# An antibody Fv against a DUF4351 domain

The binder covers a patch on the DUF4351 domain-containing protein of Massilimicrobiota timonensis. A target loop carrying H39 and S41 leads into a helix that exposes K42, D43, A46 and S50. The basic K34 lies on one flank, and E69, E70 and F73 on another.

Target sequence: MCQAIRDYGKENLNKGKSIGRNEGIIQTLIKLLKSKLGHLSKDTLATIQSCTQEQLDSLTVHIFDINSEEDIFQFIL

Starting Fv: VH: QVQLQQSAAELARPGASVKMSCKASGYTFDSRPIHWIKQRPGQGLEWIGYILPNGGYTEYNQKFRDKTTLTADKSSSTAYMQLSSLTSEDSAVYYCARLGNPSSFSGYWGQGTLVTVSA VL: QAVVTQESALTTSPGETVTLTCRSSTGADPTSQAFNWVQEKPDHLFTGLIGGNNKRVPGVPARFSGSLIGDKAALTITGAQTEDEAIYFCALDTDTDFVFGGGTKLTVL

Predicted structure:
Amino acid sequence: MCQAIRDYGKENLNKGKSIGRNEGIIQTLIKLLKSKLGHLSKDTLATIQSCTQEQLDSLTVHIFDINSEEDIFQFIL
Amino acid sequence: QVQLQQSAAELARPGASVKMSCKASGYTFDSRPIHWIKQRPGQGLEWIGYILPNGGYTEYNQKFRDKTTLTADKSSSTAYMQLSSLTSEDSAVYYCARLGNPSSFSGYWGQGTLVTVSA
Amino acid sequence: QAVVTQESALTTSPGETVTLTCRSSTGADPTSQAFNWVQEKPDHLFTGLIGGNNKRVPGVPARFSGSLIGDKAALTITGAQTEDEAIYFCALDTDTDFVFGGGTKLTVL
Repeated sequence: MCQAIRDYGKENLNKGKSIGRNEGIIQTLIKLLKSKLGHLSKDTLATIQSCTQEQLDSLTVHIFDINSEEDIFQFIL
Repeated sequence: QVQLQQSAAELARPGASVKMSCKASGYTFDSRPIHWIKQRPGQGLEWIGYILPNGGYTEYNQKFRDKTTLTADKSSSTAYMQLSSLTSEDSAVYYCARLGNPSSFSGYWGQGTLVTVSA
Repeated sequence: QAVVTQESALTTSPGETVTLTCRSSTGADPTSQAFNWVQEKPDHLFTGLIGGNNKRVPGVPARFSGSLIGDKAALTITGAQTEDEAIYFCALDTDTDFVFGGGTKLTVL
């Protein structure tokens, strides 16, 4: 009983940290991309919102290679 | 080529629910949103919302938030829309569509699903 | 809530250049929003034409072009053809909304 409760608590905390980090990265990338490209379409916004951490890392690393909305999709394949 | 095949017409009573489908082919289903649009005679077109099948991310027009539920099944490449608590105002043709930024996969609409709500 | 307004009907002839317009109560600033264009042919046949104000969907004939003119979005058909007779909807894309205009019925005689 007590051990299972502690294990459940640690698992939920770690999941919360990962979700929070991804959300912060997503919002930052959206701001940067809007600064580069202007208005982002609903397809583009939805795609960024659903990116994995690996995909977000790819967008971050290649931010200076993104010059159109179409370029975004190339770096999250 | 991209195709969006929608389920057959629905006849339902007030207060019931209906769930319609949109089967996608010819592109990577997970990676792009499926939008849903309502068309009533004399009311034009209304955007309902979208679902991104990867992760199930959704956005709804506030008018439809309490009326509609969008889901997707990646294994069958099918998006679903459920309408609840049906009234005569829900009688319309409903479309699934690829919208947004232009690409080889944008601009395709399903053939529509007619929903008729009748007492 | 944005209000998107289009001409209700226009008539042109084969070979003519015709321009359909679309105005939003939110203006036309391309940094915060974009206009899309969709064609409806008989029996609910919908096809996307233009996204992002001026980006032609692949496969759409080159006679269709989109632009911003003053405070309006415009769809121009250069050299209209009889098969272009259809209803044309513009749609406004903002961060939070997607709003259709009432549609313009184009007749080609």

All structures and changes in binding are computed, and none is confirmed by measurement. Binder residues are marked VH or VL and numbered sequentially along each chain; unmarked residues are the target's. Each step edits the best design so far, called the reference.

## The H39 loop and the helix beyond

Step 1. Consider A to H at position 34 and D to Y at position 93, both in VL. Predicted affinity falls far below that of the reference, here the starting Fv. In the reference, VL A34 rests against H39, and VL D93 hydrogen bonds to H39 and the K42 backbone. The variant cannot be placed reliably, perhaps because two added rings crowd this loop.

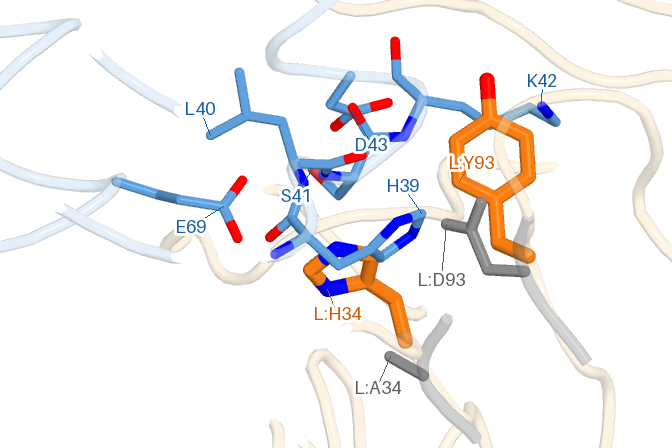
VL D93Y and A34H, laid onto the earlier design's pose near target H39 and K42, with old side chains gray, new ones orange and target residues blue. These views use one predicted model apiece and draw its polar contacts as dashes; the text goes by what most predictions agree on, which may be fewer bonds.

Step 2. After Y to I at position 57 and P to G at position 102 in VH, with T to S at position 31 in VL, predicted affinity increases. VH I57 lies against S50, whereas the tyrosine met A46. The other edited positions stay peripheral, and VH N101 loses its hydrogen bond to E70. A compact hydrophobe may suit the helix better, though its share is uncertain. All three edits enter the reference.

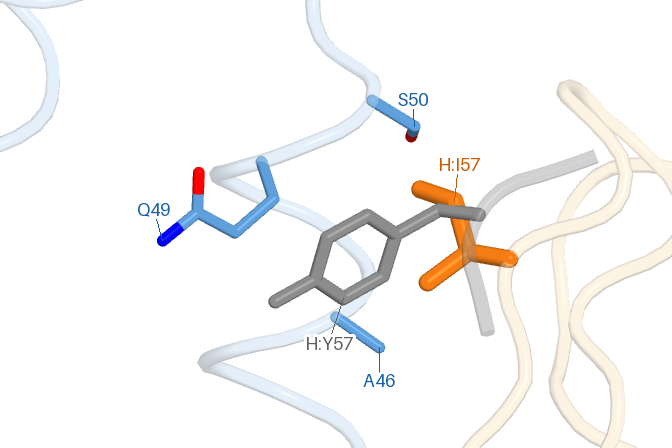
VH Y57I beside target A46, Q49 and S50.

## CDR-H1 and CDR-H3 around D43

Step 3. Following S to R at position 31, G to A at position 100 and N to S at position 101, all in VH, the binder should bind about as tightly as the reference. VH R31 gains hydrogen bonds to T47 and the I76 backbone. VH A100 loses the glycine's backbone bond to D43, and VH S101 trades T44 and E69 for contact with D43. Gains and losses may cancel. The reference stays.

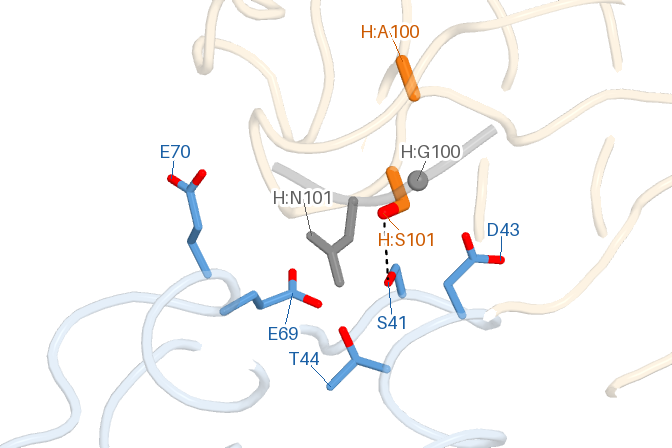
VH N101S and G100A near target D43, T44 and E69.

Step 4. The mutant with R to M at position 32 and G to K at position 100 in VH should bind far less avidly, and is dropped. VH position 32 leaves F73, position 100 loses its bond to D43, and VH N101 shifts from E69 to D43. Since alanine lost the same bond without a net penalty, the bulk of lysine may matter more.

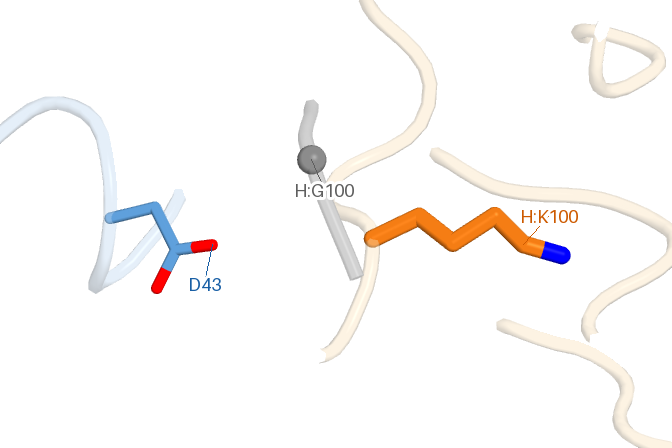
VH G100K near target D43.

## CDR-L3 around K34 and K42

Step 5. Consider D to T at position 93, T to E at position 94 and D to Q at position 95 in VL. Predicted affinity is sharply lowered, and the edits are discarded. In the reference all three residues hydrogen bond to K42, while VL D93 also holds H39 and VL D95 forms a salt bridge with K34. No dependable binding mode emerges, suggesting that this network helps position the Fv.

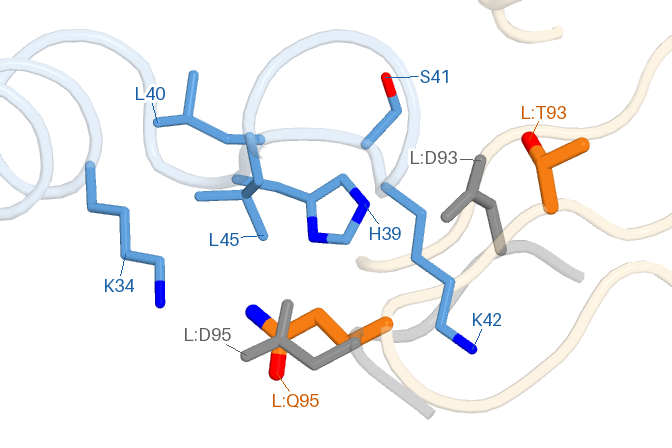
VL D95Q and D93T near target K34, H39 and K42.

Step 6. With P to N at position 33 in VH and D to Q at position 95 in VL, computed affinity decreases greatly. VH N33 keeps contact with D43 and adds a hydrogen bond. Neutral VL Q95 keeps the backbone bond to K42 but loses the K34 salt bridge, and VL T94 releases K42. These losses plausibly outweigh the gain. Neither edit is kept.

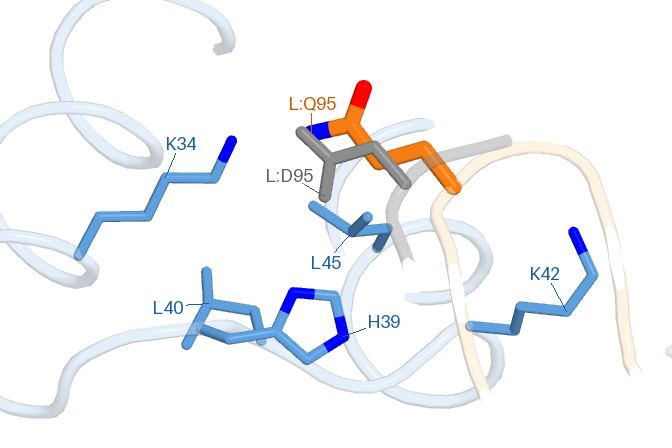
VL D95Q near target K34 and K42.

Step 7. Following E to D at position 59 and N to T at position 101 in VH, plus D to N at position 95 in VL, the binder is expected to bind much less tightly. The shorter VH D59 retains the K42 salt bridge but not the packing. VH T101 gives up T44, meets S41 and hydrogen bonds to E69. VL N95 offers K34 only a hydrogen bond, apparently a poor substitute for charge. It and VL T94 lose K42, and VL D93 loses a bond to H39. The reference stands.

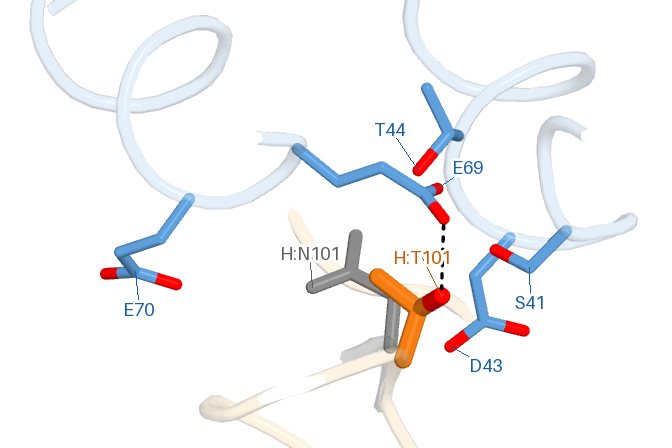
VH N101T near target S41, T44 and E69.

## CDR-H2 and its neighbours

Step 8. The mutant with S to R at position 31, R to Y at position 32 and N to K at position 54 in VH should bind more avidly. The asparagine only grazed S50, but the longer VH K54 lies against it and hydrogen bonds to its backbone and to Q55, the likeliest source of the gain. VH R31 stays marginal. VH Y32 gives up F73, so that loss alone probably does not explain step 4. This variant becomes the reference.

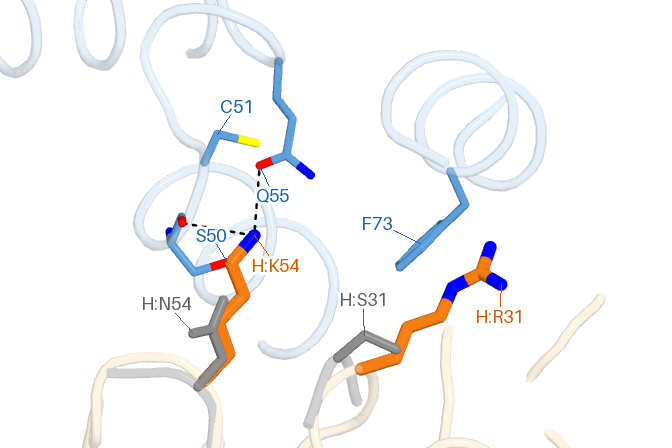
VH N54K and S31R near target S50, Q55 and F73.

Step 9. Consider L to V at position 52 and G to R at position 102 in VH, with D to N at position 93 in VL. Modelled affinity is greatly lowered, no trustworthy placement is found, and the edits are dropped. In the reference, VH L52 covers A46, VH G102 skims E69, and VL D93 engages H39, S41 and K42. Asparagine keeps the aspartate's shape, so charge may matter, but either VH edit could also be responsible.

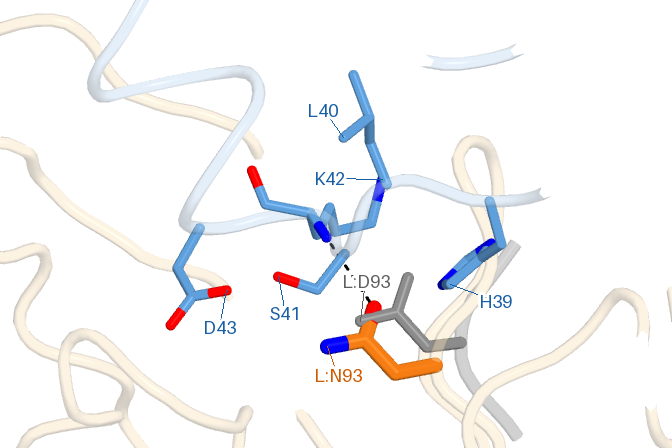
VL D93N near target H39, S41 and K42.

Step 10. After I to T at position 57 in VH and S to F at position 32 in VL, predicted affinity decreases. The smaller, polar VH T57 loses the isoleucine's contact with Q49 and S50, which may account for the decline. VL F32 preserves the backbone bond to H39, while VH G100 loses its bond to D43. The reference is unchanged.

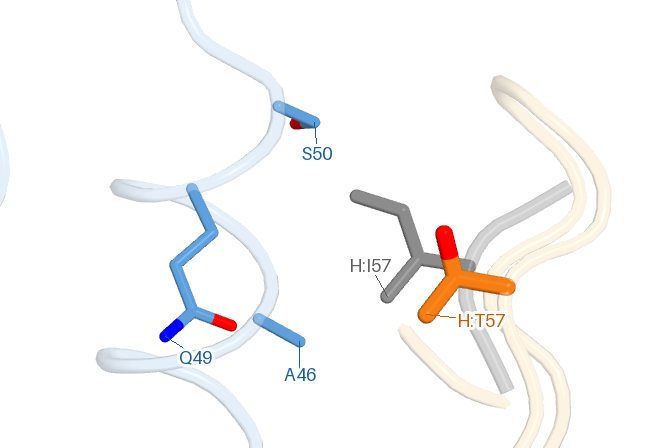
VH I57T beside target Q49 and S50.

## The VL loops and the CDR-H3 flank

Step 11. Following P to S at position 33 in VH, with D to Y at position 93 and T to E at position 96 in VL, the binder should bind far less tightly and is set aside. Beforehand, VH P33 rests on D43, VL D93 grips the H39 loop and VL T96 brushes K42. The variant's position is unresolved, as with every replacement of VL D93 so far, which points to that aspartate.

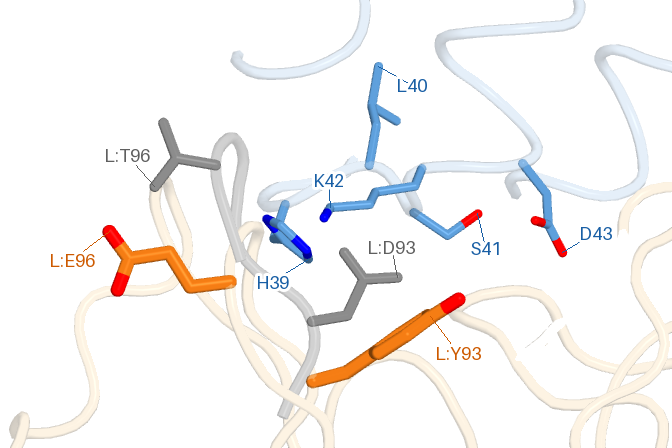
VL D93Y and T96E near target H39 and K42.

Step 12. The mutant with N to S at position 101 in VH, and Q to Y at position 33 and T to D at position 96 in VL, should bind less avidly. VH S101 loses the T44 hydrogen bond and close contact with E69. Both VL positions remain peripheral, and a backbone bond to H39 passes from VL P30 to VL S31. Serine may be too short here, although step 3 tolerated it alongside other edits. Nothing is kept.

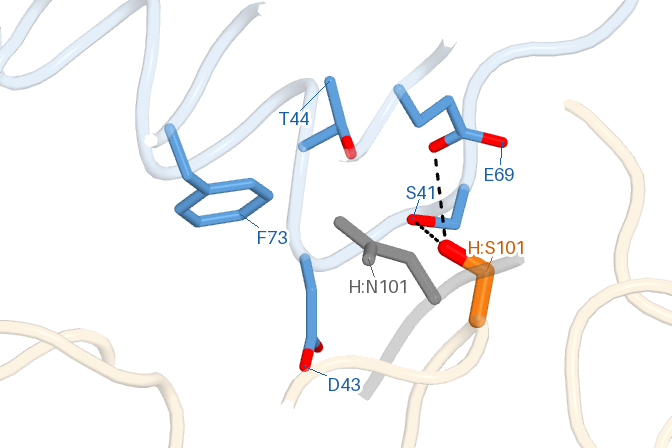
VH N101S near target S41, T44 and E69.

Step 13. Consider S to D at position 31 and T to Q at position 96 in VL. Predicted affinity is essentially unchanged, so the reference stays. Before and after, VL position 31 only skims G38 and H39, and position 96 skims K42. VH R31 picks up L77. These rim side chains seem to contribute little.

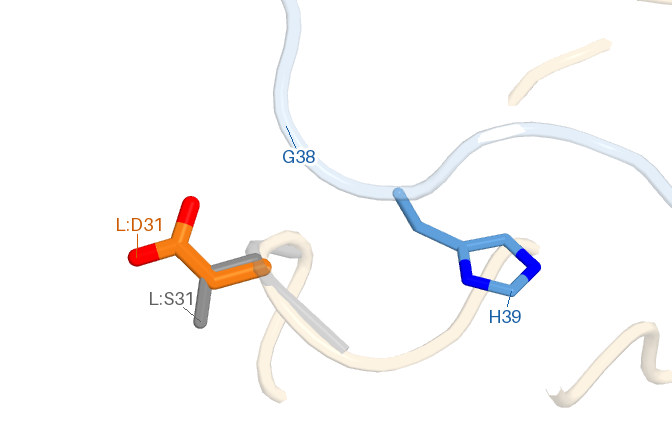
VL S31D beside target G38 and H39.

Step 14. With S to P at position 31, S to L at position 32 and D to S at position 95 in VL, computed affinity decreases steeply, and the variant is discarded. VL P31 stays marginal, VL L32 loses the backbone bond to H39, and VL S95 keeps K42 but loses the K34 salt bridge. VL A34 gains contact with H39, while VH K54 leaves S50 and VH I57 leaves Q49. Loosening VL may therefore shift the whole Fv.

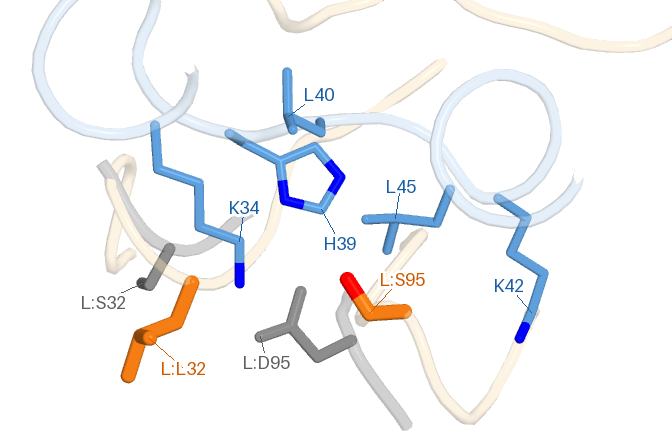
VL D95S and S32L near target K34, H39 and K42.

Step 15. Following N to Y at position 101 in VH and T to D at position 96 in VL, the binder is predicted to bind more tightly. VH Y101 gives up the T44 hydrogen bond but spreads across S41, E69, E70 and F73. VL D96 remains at the edge of K42, and VL S31 gains a backbone bond to H39. VL D96 also appeared in the unfavorable step 12, so the broad aromatic ring is the likelier cause. Both edits enter the reference.

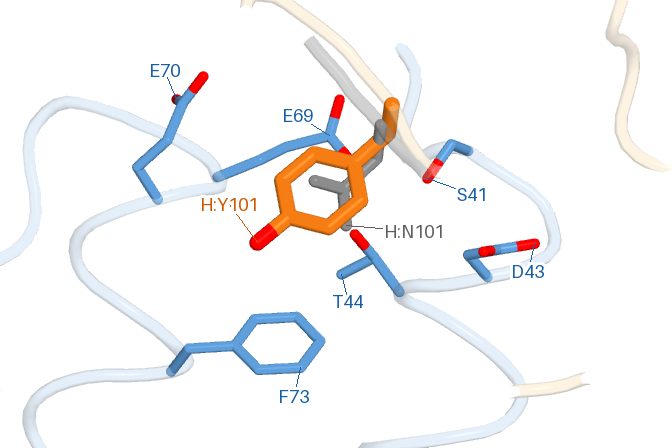
VH N101Y among target S41, E69, E70 and F73.

Step 16. The mutant with R to Y at position 31 and L to T at position 52 in VH, plus D to K at position 95 in VL, should bind much less avidly and is dropped. VL K95 keeps the backbone bond to K42 but loses the salt bridge, and its positive charge probably repels K34. VH Y31 reaches Q55, and VH T52 moves from A46 to S50. VH P33 gains A46 and VH R98 pairs with D43, but VH Y50 and VH E59 lose packing against K42, and VH K54 loses Q55.

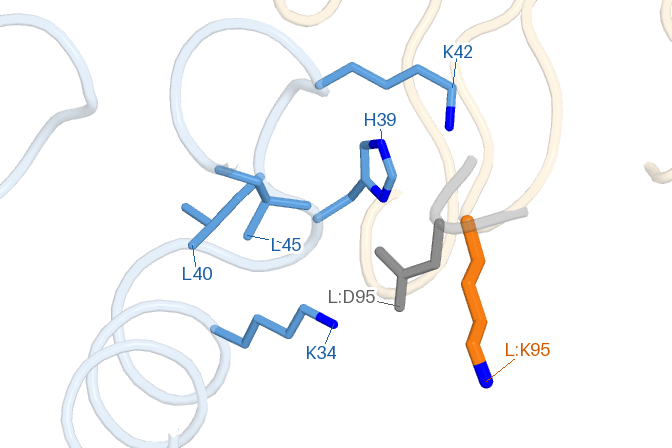
VL D95K near target K34 and K42.

## What the target wants

The best design is that of step 15, which combines the edits of steps 2, 8 and 15 and is predicted to bind far better than the start.

Final Fv: VH: QVQLQQSAAELARPGASVKMSCKASGYTFDRYPIHWIKQRPGQGLEWIGYILPKGGITEYNQKFRDKTTLTADKSSSTAYMQLSSLTSEDSAVYYCARLGYGSSFSGYWGQGTLVTVSA VL: QAVVTQESALTTSPGETVTLTCRSSTGADPSSQAFNWVQEKPDHLFTGLIGGNNKRVPGVPARFSGSLIGDKAALTITGAQTEDEAIYFCALDTDDDFVFGGGTKLTVL

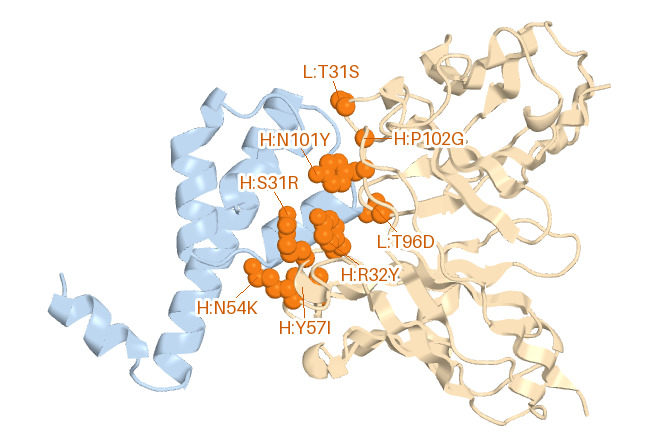
The final complex, with the target pale blue, the binder pale orange and side chains that differ from the start as orange spheres.

The predictions favor aspartate at VL 93, for H39 and the K42 backbone, and at VL 95, for K34. Every variant replacing either fares far worse, though always with other edits present. They also favor keeping K42 enclosed by VH W47, VH Y50 and VL F98 and paired with VH E59, while the CDR-L1 backbone holds H39.

Along the helix, the favored design has leucine at VH 52 over A46, hydrophobic isoleucine at VH 57 against Q49 and S50, and a long hydrogen-bond donor, lysine, at VH 54. An aromatic at VH 101 covers the E69, E70 and F73 flank. VL 31 and VL 96 appear more permissive. The predictions argue against removing or reversing the charge at VL 93 or VL 95 and, more tentatively, against bulk at VH 100 or a small polar residue at VH 57.